Side-chain choices for a minibinder against a putative bacterial pterin-4-alpha-carbinolamine dehydratase

Target sequence: MAKLTDEELEVFLTNTEGWASQGDAIVKDFPFPGFRAAIAFVNRVADRAEEARHHPDIEIRYNHVRISLSTHDAGGVTEKDVAGAAGIDEAADSEAGAAGPDGG

Starting minibinder, 86 residues: SRMERRMEKLARVVVRVFNEVDEIREAIRIFEERLREARREGIRGKVYVVAVPNGKRAILIFNNPEELRVFIAFMKKLLREAEAAQ

Backbone model:
Amino acid sequence: MAKLTDEELEVFLTNTEGWASQGDAIVKDFPFPGFRAAIAFVNRVADRAEEARHHPDIEIRYNHVRISLSTHDAGGVTEKDVAGAAGIDEAADSEAGAAGPDGG
Amino acid sequence: SRMERRMEKLARVVVRVFNEVDEIREAIRIFEERLREARREGIRGKVYVVAVPNGKRAILIFNNPEELRVFIAFMKKLLREAEAAQ
Repeated sequence: MAKLTDEELEVFLTNTEGWASQGDAIVKDFPFPGFRAAIAFVNRVADRAEEARHHPDIEIRYNHVRISLSTHDAGGVTEKDVAGAAGIDEAADSEAGAAGPDGG
Repeated sequence: SRMERRMEKLARVVVRVFNEVDEIREAIRIFEERLREARREGIRGKVYVVAVPNGKRAILIFNNPEELRVFIAFMKKLLREAEAAQ
């Protein structure tokens, strides 16, 4: 699966909110009302990653989770990463429906 | 509306990526087919579509079919402008 060109990646980034290019990856920060909500989100992300057989890097800082997606074999962002980002946004939307981000 | 502004911006980016009138036409046909499919399936949530005219990939995720419909309307407007410029 070939890495997206800069123009193809621009299409995706324009179509989303919060995902940004960083090096060879796409990255998004997800805030939660508390640590338990952040961990619940991470567990949903893990379930999706196992089903897709494509795993993000995950960084947890208390109630903030940073997700990074890239395709190592391609040396950059591929269709797998874009699909992964969509699934992660869905996992966050489920938590947002229950907990919702607040003014932070 | 904010959603309409987002869809217009997205359409301008996609048209820039395809850069050719025939590629834009083909992409619009693909987006329209996806919209019809989503409506037939009763989809109310996210709509995933990939348009690959001439190997150029537009990978798009719309929050609902209405966003895709609005996006297509802007794509058609931009196609007409591109055709007029030929």

The site on this dehydratase has two parts. One runs from loop residues A2 to T5, through a helix carrying E7, E8, E10, V11, T14 and N15, to E17. The other is a helical surface with E79, V82, A86, E90 and D93. The binder meets this mix of acidic and small nonpolar side chains with its first helix and several loop residues.

All structures and binding outcomes here are a model's predictions, with no laboratory measurement behind them. Each mutant is made from, and compared with, the baseline, meaning the best design so far. Edits are always to the binder.

1. F62->R scores far below the baseline. The loop phenylalanine only grazes target N15, yet with arginine the model cannot place the binder reliably. So small a contact does not explain the drop; perhaps the ring supports the binder's own fold.

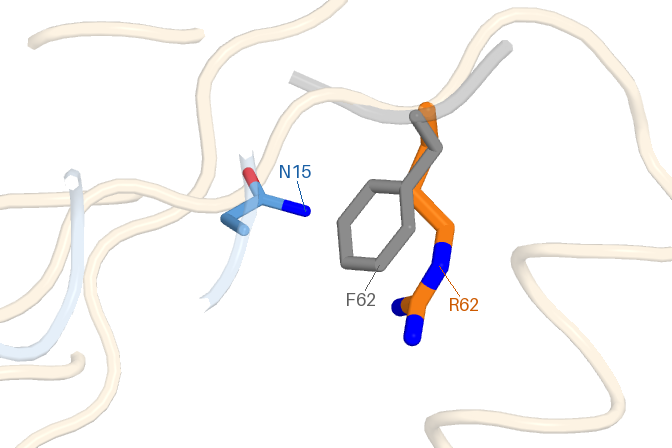
F62->R overlaid on the baseline pose near target N15, with the old side chain gray, the new one orange and target residues blue. Each close-up shows one of several predicted models, with close polar atoms joined by dashes; the text follows the consensus of the predictions, so the two can differ.

2. With V13->L and R16->H, both in the first helix, computed binding goes down. Leucine keeps valine's contacts with target E10, V11 and T14, but histidine loses the salt bridge to target E10. Among other shifts, binder R6 lets go of target E17. Lost charge pairing is a plausible cause, though the edits are not separated.

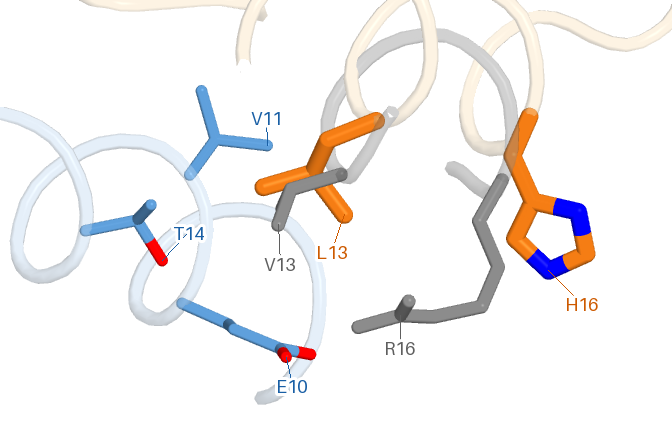
V13->L and R16->H with target E10, V11 and T14.

3. I59->N with L60->G makes the modelled interaction much weaker. In the baseline loop, I59 rests against target L4, E79 and V82, and L60 against target V11 and N15. The mutant has no dependable docking, possibly because it gives up nonpolar surface facing both parts of the site.

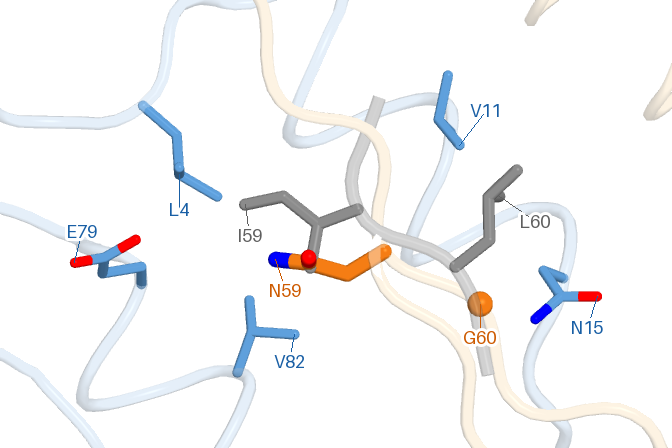
I59->N and L60->G with target L4, V11, N15, E79 and V82.

4. R16->W is far inferior by the score. Tryptophan cannot replace the helix arginine's salt bridge to target E10, and the binder's position becomes uncertain. Either the missing charge or the added bulk could be responsible.

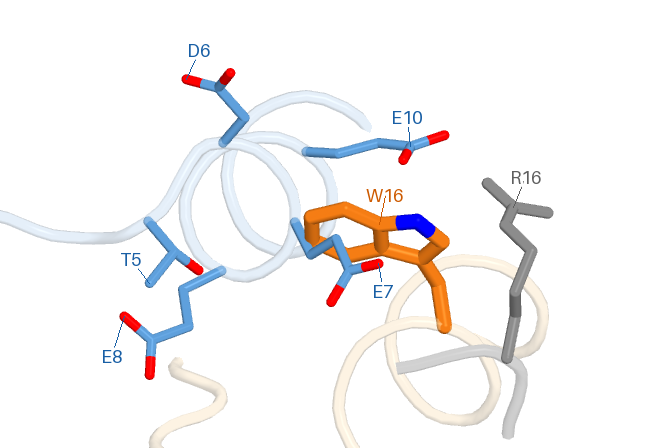
R16->W overlaid on the baseline pose near target E7, E8 and E10.

5. V13->Y sends computed binding sharply down. Valine sits against target E10, V11 and T14, where helix meets helix, and tyrosine yields no convincing complex. The likely reading is that this space is too shallow for an aromatic ring.

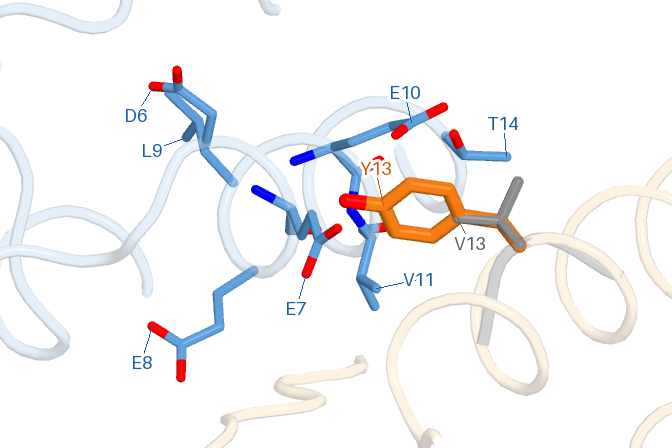
V13->Y overlaid on the baseline pose near target E10, V11 and T14.

6. I59->Y with I61->G scores about level with the baseline, which stays in place. Tyrosine loses target L4 but keeps E79 and V82, adding a hydrogen bond to E79. Glycine gives up target A86 while preserving the backbone hydrogen bond to target N15, which needs no side chain. Both loop edits may be harmless, or their effects may cancel.

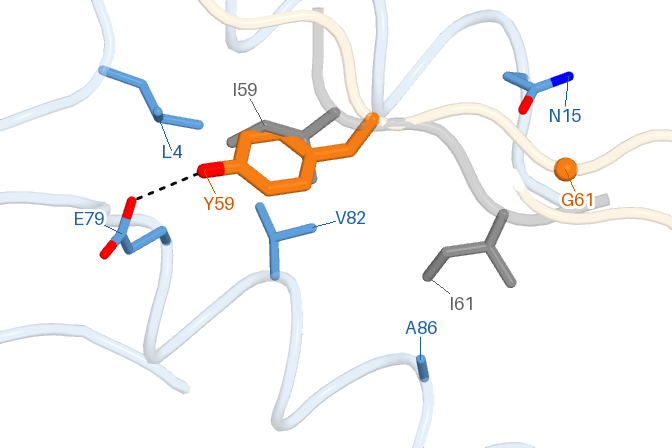
I59->Y and I61->G with target L4, N15, E79, V82 and A86.

7. Under L60->H, the modelled interaction gets much weaker. Leucine lies against target V11 and N15, whereas histidine leaves the binder without a reliable placement. A polar ring seems poorly suited to this loop position beside the target's valine.

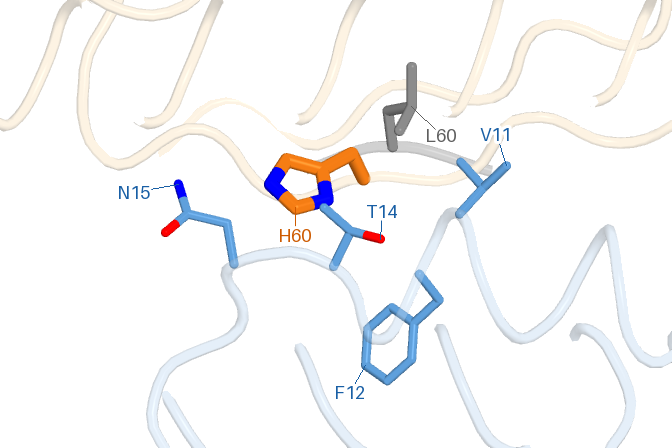
L60->H with target V11, F12, T14 and N15.

8. I61->K scores above the baseline and is carried forward. The backbone hydrogen bond to target N15 stays, and the contact with target A86 goes. Lysine forms no salt bridge itself, but binder K46 now pairs with target D93 and binder R57 with target E79, while binder R6 loses target E17. The benefit may come from a small repositioning, or from extra positive charge near an acidic surface.

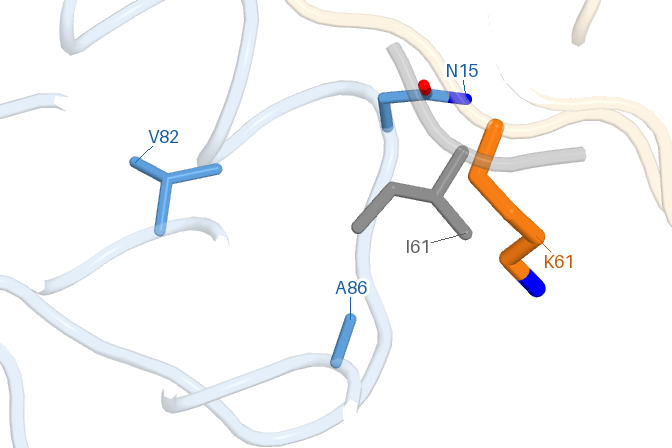
I61->K with target N15, V82 and A86.

9. Computed binding goes far down with R16->L. The salt bridge to target E10 is no longer possible, and no trustworthy docking remains. Leucine suits helices and is much smaller than tryptophan, so lost charge is the simplest explanation covering both.

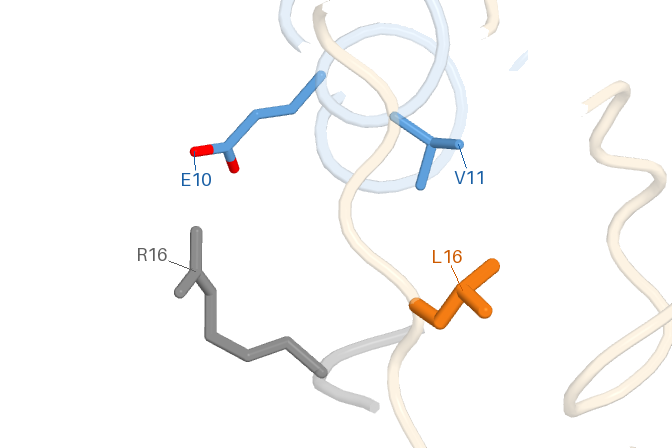
R16->L overlaid on the baseline pose near target E10 and V11.

10. L10->Y plus L60->Q is greatly inferior by the score. In the starting design, helix residue L10 touches target T14 and N15, and loop residue L60 touches target V11 and N15. With a bulkier group at one and a polar group at the other, the model settles on no clear arrangement. Either edit could be the cause.

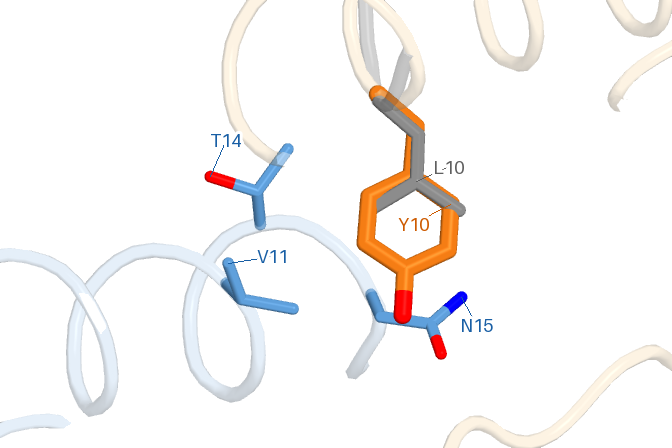
L10->Y overlaid on the baseline pose near target V11, T14 and N15.

11. With V17->L and I59->F, the modelled interaction gets stronger, and both edits join the baseline. On the helix, leucine keeps target E7 and E8 and also reaches V11. In the loop, phenylalanine keeps target E79 and V82 and also reaches L4. Somewhat larger nonpolar side chains appear to fill the interface better, though neither can take the credit alone.

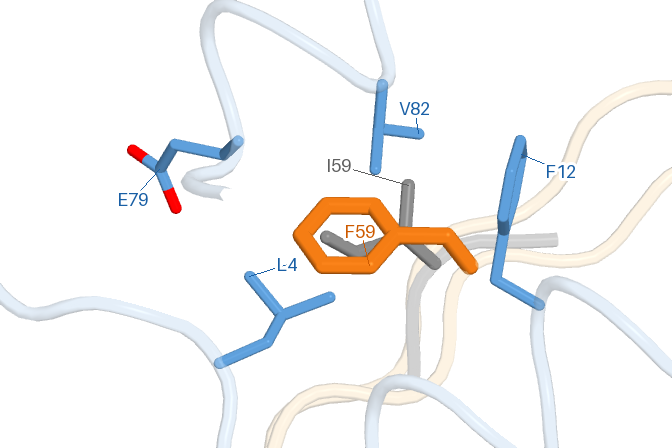
I59->F with target L4, F12, E79 and V82.

12. K9->A with L17->M scores far below the baseline. The binder docks differently: its position 9 moves from a glancing contact with target T14 to E7, and its position 17 leaves target E7, E8 and V11 for V82 and A83. These two helix edits together seem to undermine the original seating.

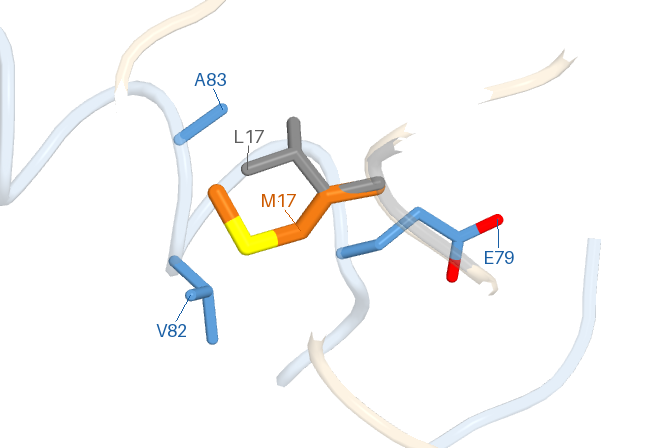
L17->M with target E79, V82 and A83, the baseline binder overlaid on the mutant's pose.

13. V13->I and L60->H bring computed binding steeply down. Baseline V13 contacts target E10 and V11, and L60 contacts target V11 and N15; the mutant cannot be positioned with any certainty. Histidine alone has the same effect in mutant 7, so this says little about isoleucine.

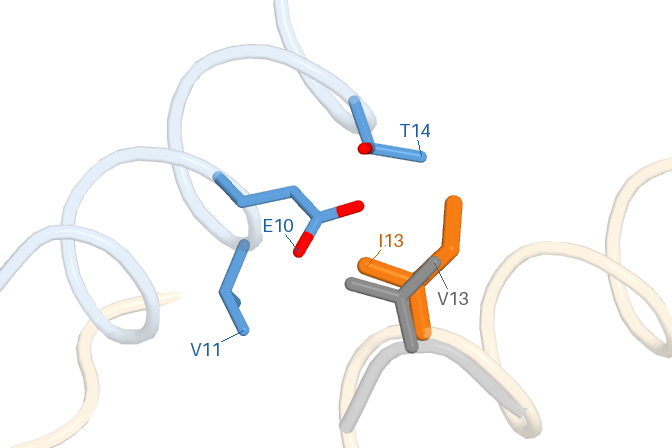
V13->I overlaid on the baseline pose near target E10, V11 and T14.

14. R57->K with K61->R is inferior by the score. Loop residue R57 hydrogen-bonds to the backbone of target A2 and K3, lies against L4 and E8, and forms a salt bridge with E8. Lysine keeps only the backbone hydrogen bond to target E8 and pairs with E79 instead. Binder R61 adds a salt bridge to target D89, which apparently cannot make up for the network built by R57's flat, branched head.

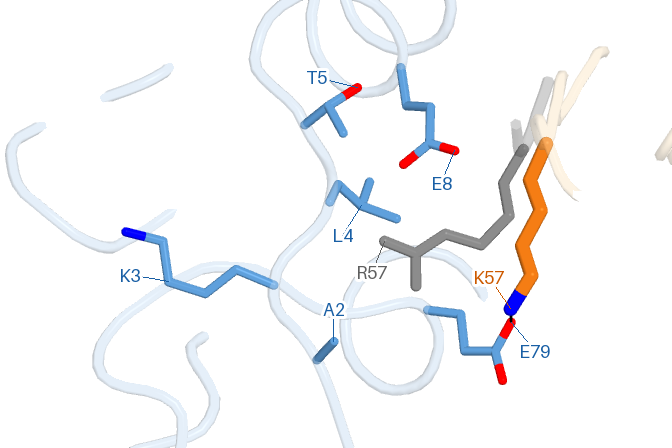
R57->K with target A2, K3, L4, E8 and E79.

15. The modelled interaction gets weaker with V13->A and E20->S. Alanine touches target V11 and T14 where valine touches E10 and V11, and binder Y48 loses target A86. Loop position 20 has no lasting target contact in either form. Alanine may underfill the space between the helices, but an indirect effect of serine cannot be excluded.

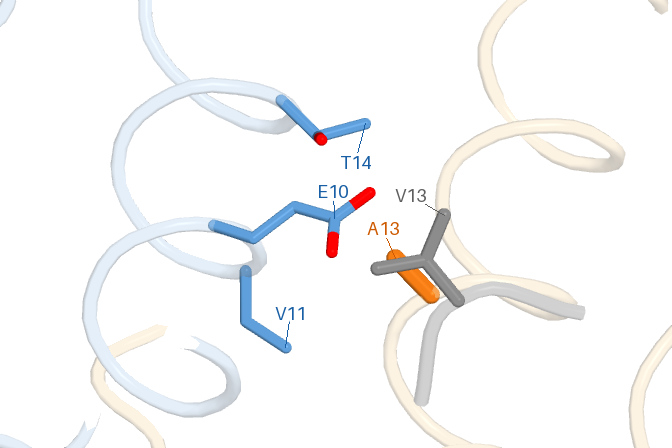
V13->A with target E10, V11 and T14.

16. K56->S with R57->Y scores far below the baseline. Binder K56 only brushes target E8, whereas R57 engages target A2, K3, L4 and E8. No reliable complex emerges. Losing the arginine is the likelier cause, in line with mutant 14, although neither mutant isolates it.

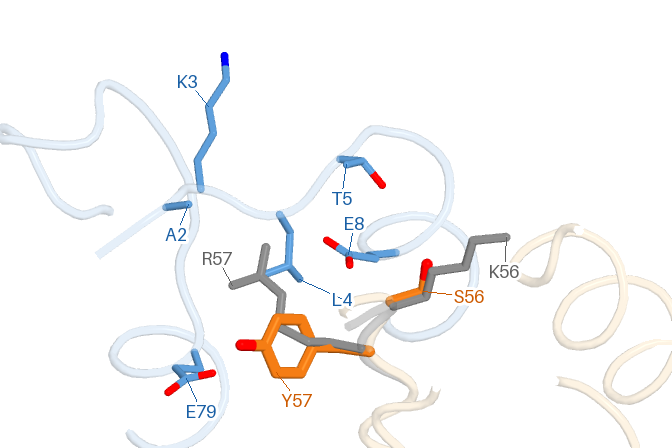
K56->S and R57->Y overlaid on the baseline pose near target A2, K3, L4 and E8.

17. For V13->F with K61->W, computed binding goes down a long way. Baseline V13 meets target E10 and V11, and the K61 backbone bonds to target N15; with both aromatics, the docking is unresolved. Crowding at position 13 would match mutant 5, but tryptophan may contribute too.

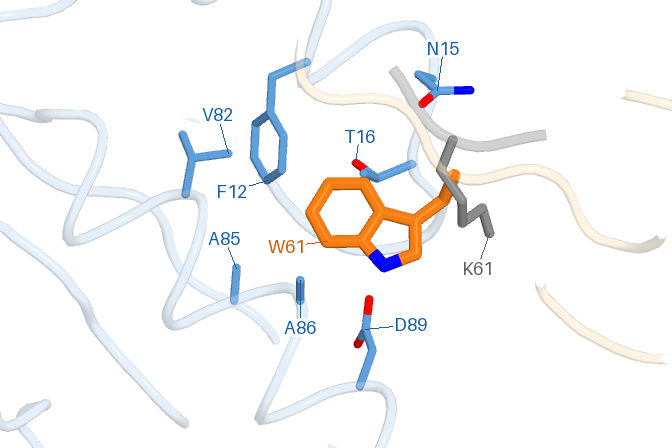
K61->W with target F12, N15, V82, A86 and D89.

18. V14->M with L60->P is superior by the score and becomes the baseline. Methionine on the helix keeps the contact with target V11, while proline leaves V11 and only skims N15. Binder R57 gains contact with target E79, and binder F59 loses target L4. These contacts do not readily explain the gain. Proline may stiffen the loop while methionine covers the space leucine vacates, but neither is tested alone.

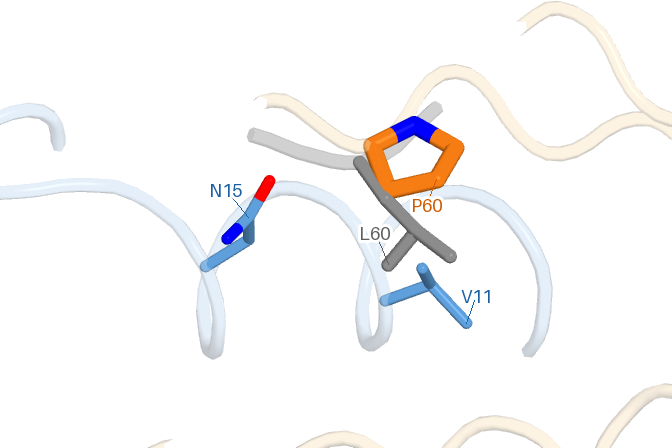
L60->P with target V11 and N15.

The best design is mutant 18, carrying V14->M, V17->L, I59->F, L60->P and I61->K. It scores far above the start, and its interface is predicted with confidence.

Final sequence: SRMERRMEKLARVMVRLFNEVDEIREAIRIFEERLREARREGIRGKVYVVAVPNGKRAFPKFNNPEELRVFIAFMKKLLREAEAAQ

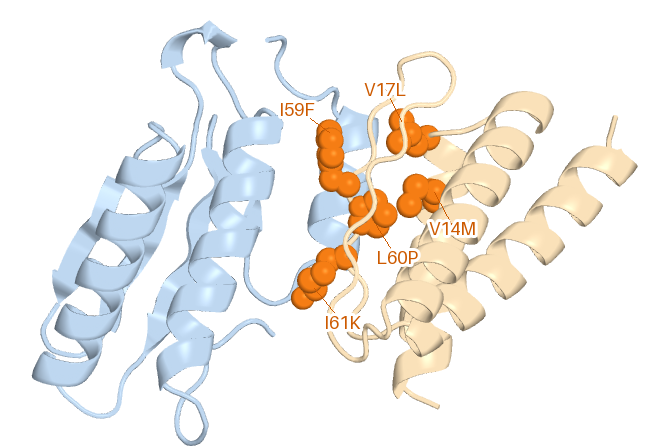
The whole final complex, with the target pale blue, the binder pale orange and side chains that differ from the start as orange spheres.

For this target, the predictions favor a snug nonpolar center bordered by positive charge. On the binder's helix, that means valine at 13 against target E10, V11 and T14, methionine at 14 and leucine at 17 around target V11, and arginine at 16 to pair with target E10. In the loops, they favor arginine at 57 for the target's N-terminal backbone, E8 and E79, and phenylalanine at 59 over target E79 and V82. Proline is favored at 60 in company with M14, and lysine at 61, whose backbone bonds to target N15. Binder K46 and Y48, never edited, extend the interface to target D93, A86 and E90.

The predictions argue most clearly against an aromatic ring at binder position 13, an uncharged residue at 16, histidine at 60 and arginine at 62. Paired edits also count against replacing R57, or putting asparagine at 59 or glycine or glutamine at 60.